How does a small protein grip a mostly helical surface where acidic side chains lie among basic and nonpolar ones? That is the problem posed by this site on a bacterial DUF4936 domain-containing protein: polar groups that give up their water need new partners, while nonpolar patches need a close fit.

The target sequence: MLTVFIEYKLDTEKRSHALQLLASMAERMEALGAHQYRLMEGLDQPGLFVETFEVETVQIYEDIKANRLADQDFCDCISGGATKLHVWAFRPVELG

The starting 93-residue minibinder: QPARRFRNVERLARALLPGVPSRRRAVRRVRRFLRRAQAESAARSAAAGDPSARWRPIRIYARRRGDRLPVAVQLESSNGRRAFRAAVVRLDQ

Predicted complex (target, then binder):
Amino acid sequence: MLTVFIEYKLDTEKRSHALQLLASMAERMEALGAHQYRLMEGLDQPGLFVETFEVETVQIYEDIKANRLADQDFCDCISGGATKLHVWAFRPVELG
Amino acid sequence: QPARRFRNVERLARALLPGVPSRRRAVRRVRRFLRRAQAESAARSAAAGDPSARWRPIRIYARRRGDRLPVAVQLESSNGRRAFRAAVVRLDQ
Repeated sequence: MLTVFIEYKLDTEKRSHALQLLASMAERMEALGAHQYRLMEGLDQPGLFVETFEVETVQIYEDIKANRLADQDFCDCISGGATKLHVWAFRPVELG
Repeated sequence: QPARRFRNVERLARALLPGVPSRRRAVRRVRRFLRRAQAESAARSAAAGDPSARWRPIRIYARRRGDRLPVAVQLESSNGRRAFRAAVVRLDQ
């Protein structure tokens, strides 16, 4: 099981449109194979967003990353565009 | 159930809808979602100054979770832009 993080800052003038798109993002990520989707905004950094969810395989992670980077409608809402959509996956670490 | 990619609703229905109370109703709801997604993308383009853009579904993603069917669609415009929409389709009526 991998944990995925997606981080970006929304362009202030496009926040409302981005939030409309985000209202169905949990369903979208679930349809692509995600579990336990969460959407969060920075406590001290307005407009900074983090999405987290879990995926079973690297292939699902890569498909989601490609899906998100190809979403021009959403990425146009990101300050700096698609190159500022940061997507990472992390393995669990066993600590004994 | 793993998430799957489909070219059309018929392939989705064959793969994910065996055993639902009404396959015909479920297919109708998926198609309604696709029409709504297309209309929303067109309305967004018109509001952004491109009213002539035409949008079509090019890929459907779905995963069956009991009586829920999370569905996502990738749409492509006539000028090559891409958008994604999603919803949950209920399978239990």

All structures and binding effects here are computed predictions, not measurements. Every mutation is in the binder, and each variant is compared with the parent sequence, meaning the best design so far.

Would the R65H variant be predicted to bind less well than the parent sequence?

Result: Yes, weaker binding is predicted. R65, on strand 2, forms a salt bridge with target E30, which the shorter, mostly neutral histidine hardly reaches. Binder R63 also loses its hydrogen bond to target H35. These losses probably explain the decline, and R65 stays.

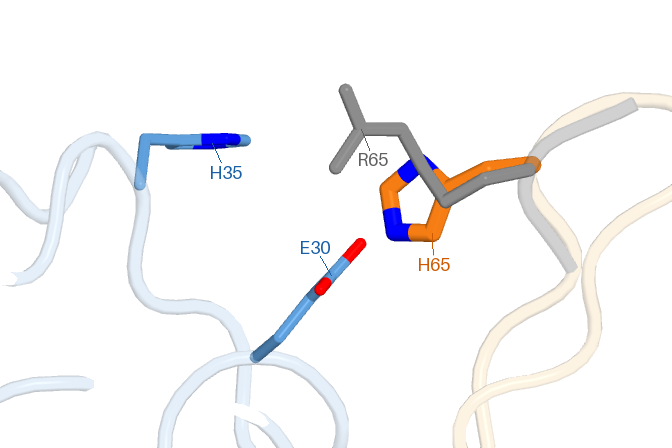
R65H beside target E30 and H35, with the old side chain gray, the new one orange and target residues blue. These views use one predicted model apiece and draw its polar contacts as dashes; the text counts only contacts that most of the models share.

What would you expect if R44K and A86R were applied together?

Result: Much weaker binding is predicted. In the parent sequence, R44 on helix 2 hydrogen-bonds to target H17, and A86 on strand 4 rests against target E27 and R28. The variant cannot be placed reliably on the target and is dropped. Arginine may crowd the alanine's space, or lysine may suit H17 poorly; their effects are not separated.

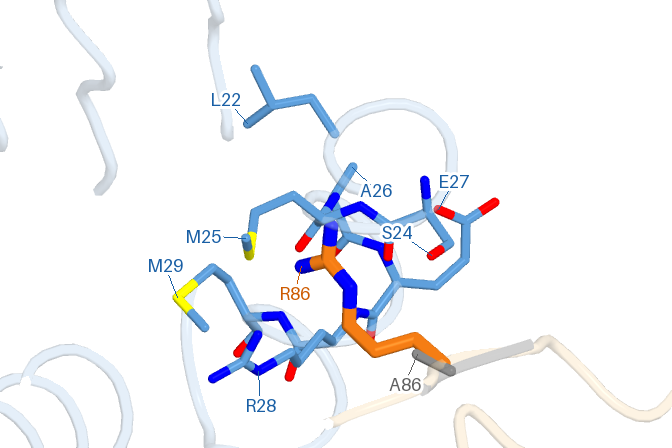
A86R laid onto the parent's pose, near target residues including S24, E27 and R28.

What is the expected binding outcome of A72W with A87H?

Result: Greatly diminished binding is expected. A72 on strand 3 lies against target R28, while A87 on strand 4 only grazes target E27. No dependable binding arrangement emerges for the variant. Tryptophan may be too bulky here, although the histidine could share the blame. Both alanines stay.

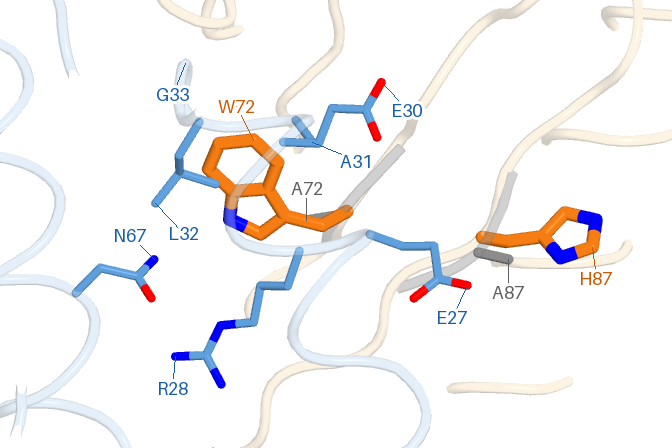
A72W and A87H laid onto the parent's pose, near target residues including E27, R28 and A31.

Does the variant with P70A and F84M gain or lose predicted affinity?

Result: It gains a great deal of predicted affinity. On strand 3, A70 covers target E30 and A31 as proline does. On strand 4, M84 retains phenylalanine's contacts with target R28 and D71, though not N67 in this model. A flexible methionine or a proline-free strand might settle better, but the contacts do not show why the pair helps or which mutation matters. Both are carried forward.

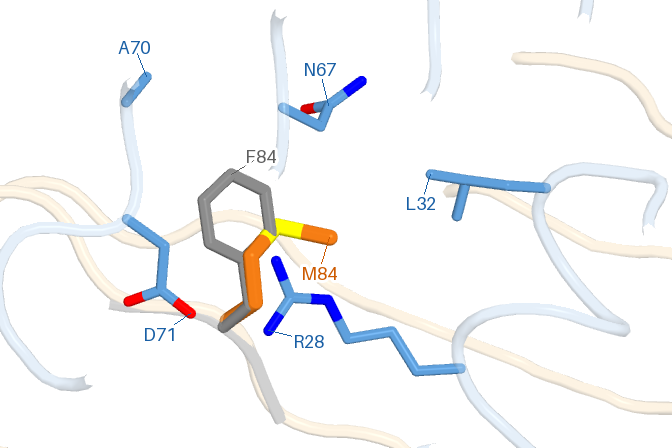
F84M among target R28, L32, N67, A70 and D71.

How does modelled binding shift, if at all, with A62V?

Result: Modelled binding shifts downward. Alanine and valine alike only brush target A31 from this strand 2 position, so the contacts leave the decline unexplained. A62 stays.

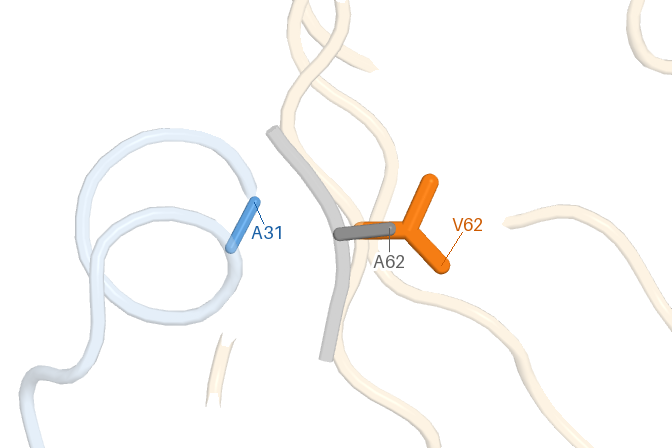
A62V beside target A31.

Does A62D render the binder less effective?

Result: Yes, it is predicted to bind less effectively. Aspartate also makes little contact with target A31. Elsewhere, binder R63 gains contact with target G33, including a hydrogen bond to its backbone, but binder A3 leaves target L32 and binder R65 loses its salt bridge to target E30. The added negative charge may disturb the nearby arginines. The mutation is dropped.

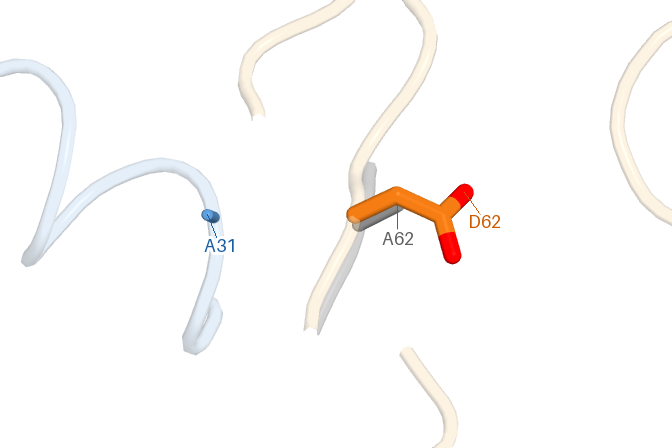
A62D beside target A31.

Would the L34I variant be predicted to bind less well than the parent sequence?

Result: No, better binding is predicted. Neither side chain at this helix 2 position touches the target consistently. Around target E30, binder R68 gains packing while binder R65 loses its salt bridge, an exchange that does not clearly explain the gain. An indirect effect through the binder's own fold is possible. L34I joins the parent sequence.

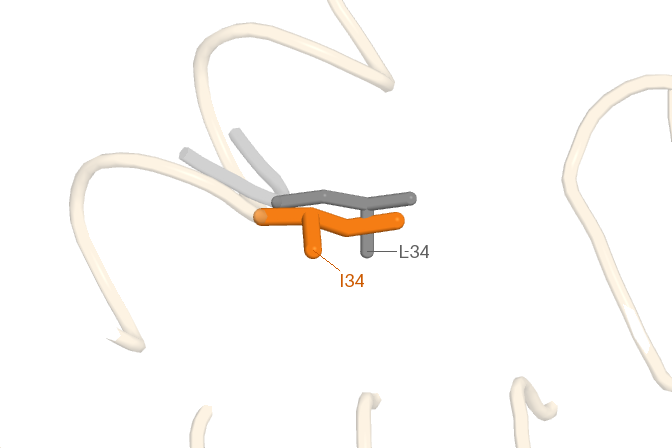
L34I, with no target residue close enough to be drawn.

What would you expect if S41L were applied to the binder?

Result: Stronger binding is expected. S41 on helix 2 has no lasting target contact, and leucine just reaches target D73. So light a touch explains little, but leucine favors helices more than serine does and may steady this one. S41L is kept.

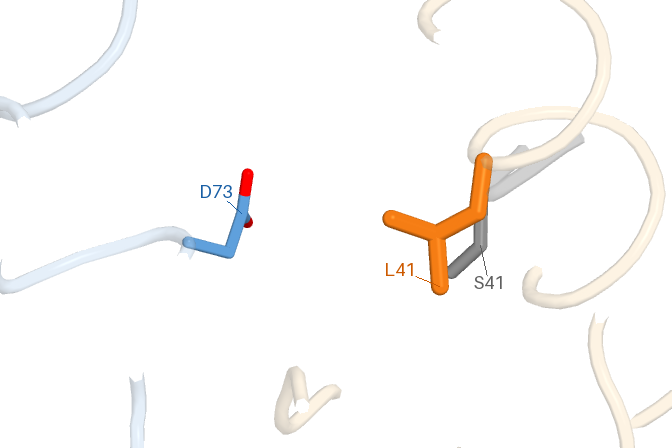
S41L beside target D73.

What is the expected binding outcome of R65P?

Result: Greatly diminished binding is expected. In the current parent sequence, R65 again forms its salt bridge with target E30, which proline only grazes. Proline removes both the charge and a backbone NH, and may distort strand 2. Binder R63 trades packing on E30 for a hydrogen bond to its backbone, and binder Q1 and R5 find target E56 and D63, evidently without compensating. R65 stays.

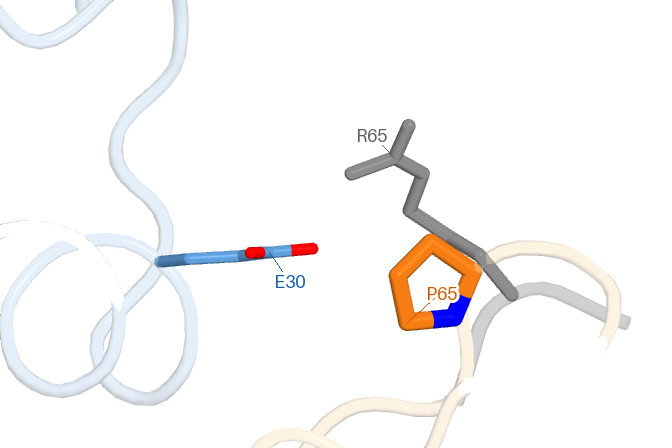
R65P beside target E30.

Does the R85G variant gain or lose predicted affinity?

Result: It loses a great deal of predicted affinity. R85 on strand 4 does two jobs, lying against target L21 and forming a salt bridge with target D73. Glycine does neither and may also loosen the strand. Binder R44 takes up D73 but gives up its hydrogen bond to target H17. The variant is set aside.

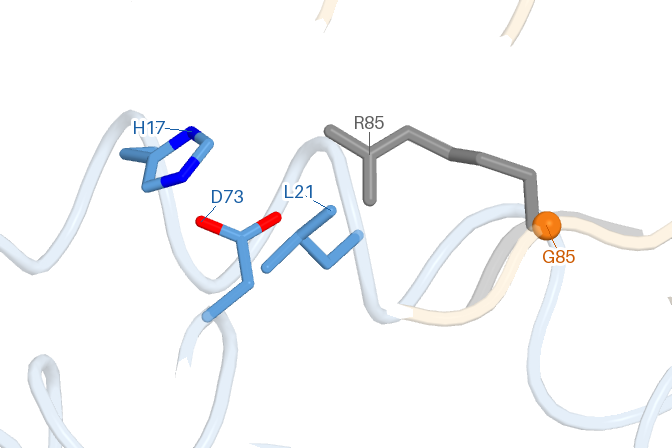
R85G near target H17, L21 and D73.

How does modelled binding shift, if at all, with R63W?

Result: Modelled binding shifts sharply downward. R63 on strand 2 lies across target E30 and A31 and hydrogen-bonds to the backbone of target A34. With tryptophan, no trustworthy complex is predicted. A broad, rigid ring probably cannot reproduce arginine's flexible reach and polar tip. R63 stays.

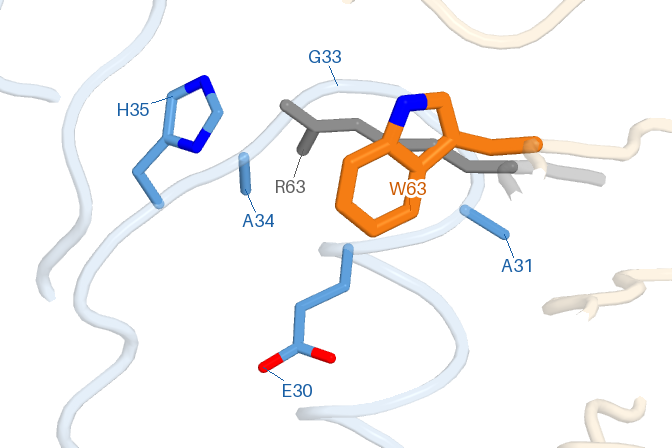
R63W near target E30, A31, G33, A34 and H35.

Does A26V render the binder less effective?

Result: No, it is predicted to bind about equally well. Neither alanine nor valine at this helix 2 position makes sustained contact with the target, and the extra bulk appears tolerated. With no clear gain, the parent sequence keeps A26.

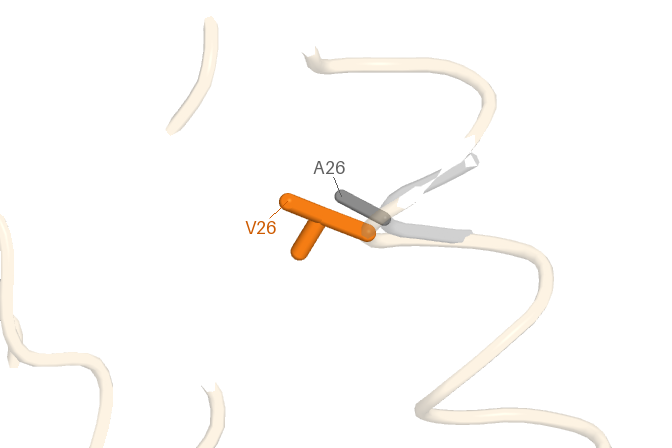
A26V, with no target residue close enough to be drawn.

Would the variant with A62L and R82M be predicted to bind less well than the parent sequence?

Result: Yes, weaker binding is predicted. R82 on strand 4 hydrogen-bonds to target Q72 and D73 through its backbone, and methionine preserves those bonds. L62, like alanine, scarcely meets target A31, so these contacts do not explain the loss. Removing positive charge near an acidic patch may matter, as may enlarging residue 62, which would fit the valine and aspartate results. Neither mutation is kept.

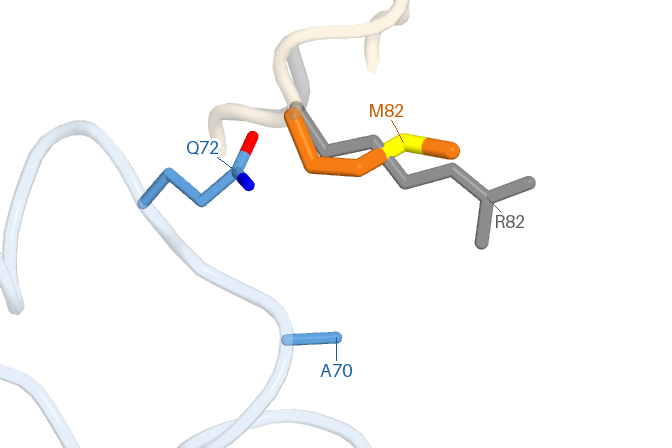
R82M beside target A70 and Q72.

What would you expect if R85A were applied to the binder?

Result: Weaker binding is predicted. As with glycine, the contact with target L21 and the salt bridge to target D73 disappear, and binder R44 trades its hydrogen bond to target H17 for D73. The decline is smaller than with glycine, perhaps because alanine supports a strand better, but both point to the value of the arginine side chain. R85 stays.

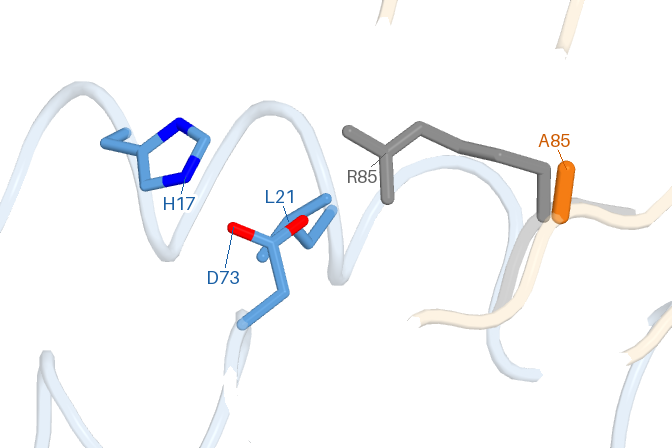
R85A near target H17, L21 and D73.

What is the expected binding outcome of L41F with R44E?

Result: Greatly diminished binding is expected. F41 meets target D73 more fully than leucine does, but E44 loses arginine's hold on target H17 and puts a negative charge close to D73. Binder R63, M84 and R85 also lose some packing. Repulsion is a plausible cause, though the phenylalanine may contribute. Both mutations are dropped.

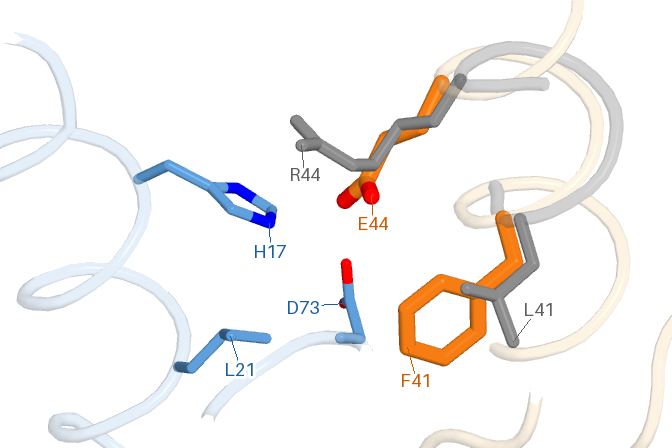
R44E and L41F near target H17, L21 and D73.

Does the variant with R63L and A83V gain or lose predicted affinity?

Result: It loses predicted affinity heavily, and its position on the target becomes uncertain. Leucine's side chain cannot supply R63's hydrogen bond to the backbone of target A34, and valine may crowd the spot where A83, on strand 4, meets target D73. The first explanation agrees with R63W, but neither mutation is isolated. The parent sequence stands.

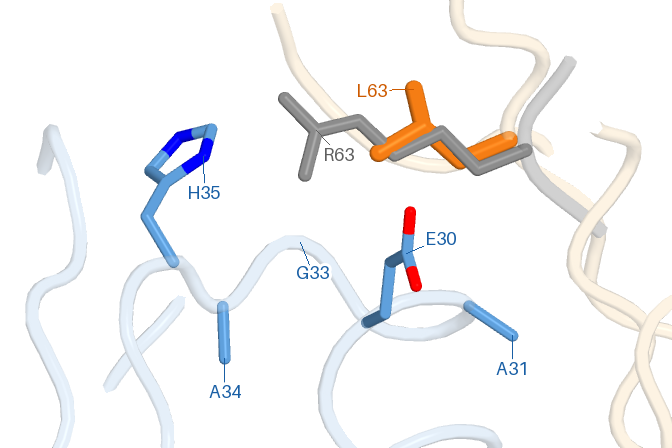
R63L near target E30, A31, G33, A34 and H35.

How does modelled binding shift, if at all, with A70P and M84F?

Result: Modelled binding shifts downward. These mutations restore the starting residues without changing their partners: target E30 and A31 for position 70, and target R28, N67 and D71 for position 84, where methionine by now also reaches N67. Binder R63 loses its packing against E30, hinting at a subtly poorer fit. A70 and M84 stay, again supported only as a pair.

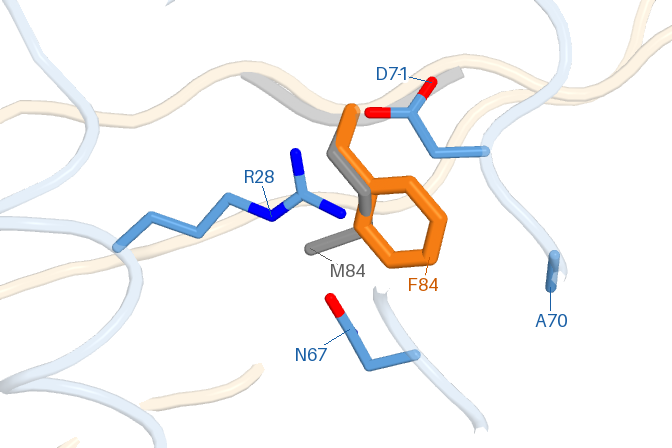
M84F among target R28, N67, A70 and D71.

The best design overall carries L34I, S41L, P70A and F84M, and is predicted to bind far better than the start, with a confidently modelled interface.

Its sequence: QPARRFRNVERLARALLPGVPSRRRAVRRVRRFIRRAQAELAARSAAAGDPSARWRPIRIYARRRGDRLAVAVQLESSNGRRAMRAAVVRLDQ

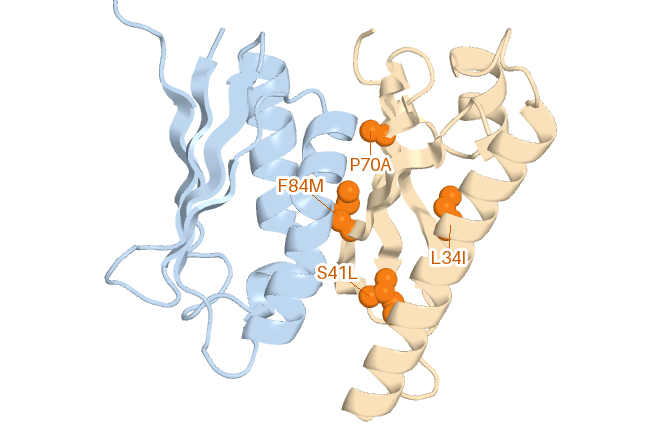
The whole final complex, with the target pale blue, the binder pale orange and side chains that differ from the start as orange spheres.

What does this target want from a binder? The predictions favor arginines that reach its acidic and polar groups: R65 for target E30, R85 for target D73 and L21, and R63 for the backbone of target A34. Binder R44 serves target H17, though it is changed only alongside other mutations. Binder R68 and R81 add salt bridges to target E30 and D76, and binder Y61 covers target A31 and L32, but these go untested. Binder position 82 hydrogen-bonds through its backbone.

For packing, the predictions favor the binder's small A70 together with flexible M84, plus I34 and L41 on helix 2, which probably act indirectly. They favor alanine at 62 and, less certainly because the evidence comes from paired mutations, at 72, 83, 86 and 87. They disfavor removing the arginines at 63, 65 and 85, adding bulk where alanines meet the target, and introducing negative charge near its acidic side chains.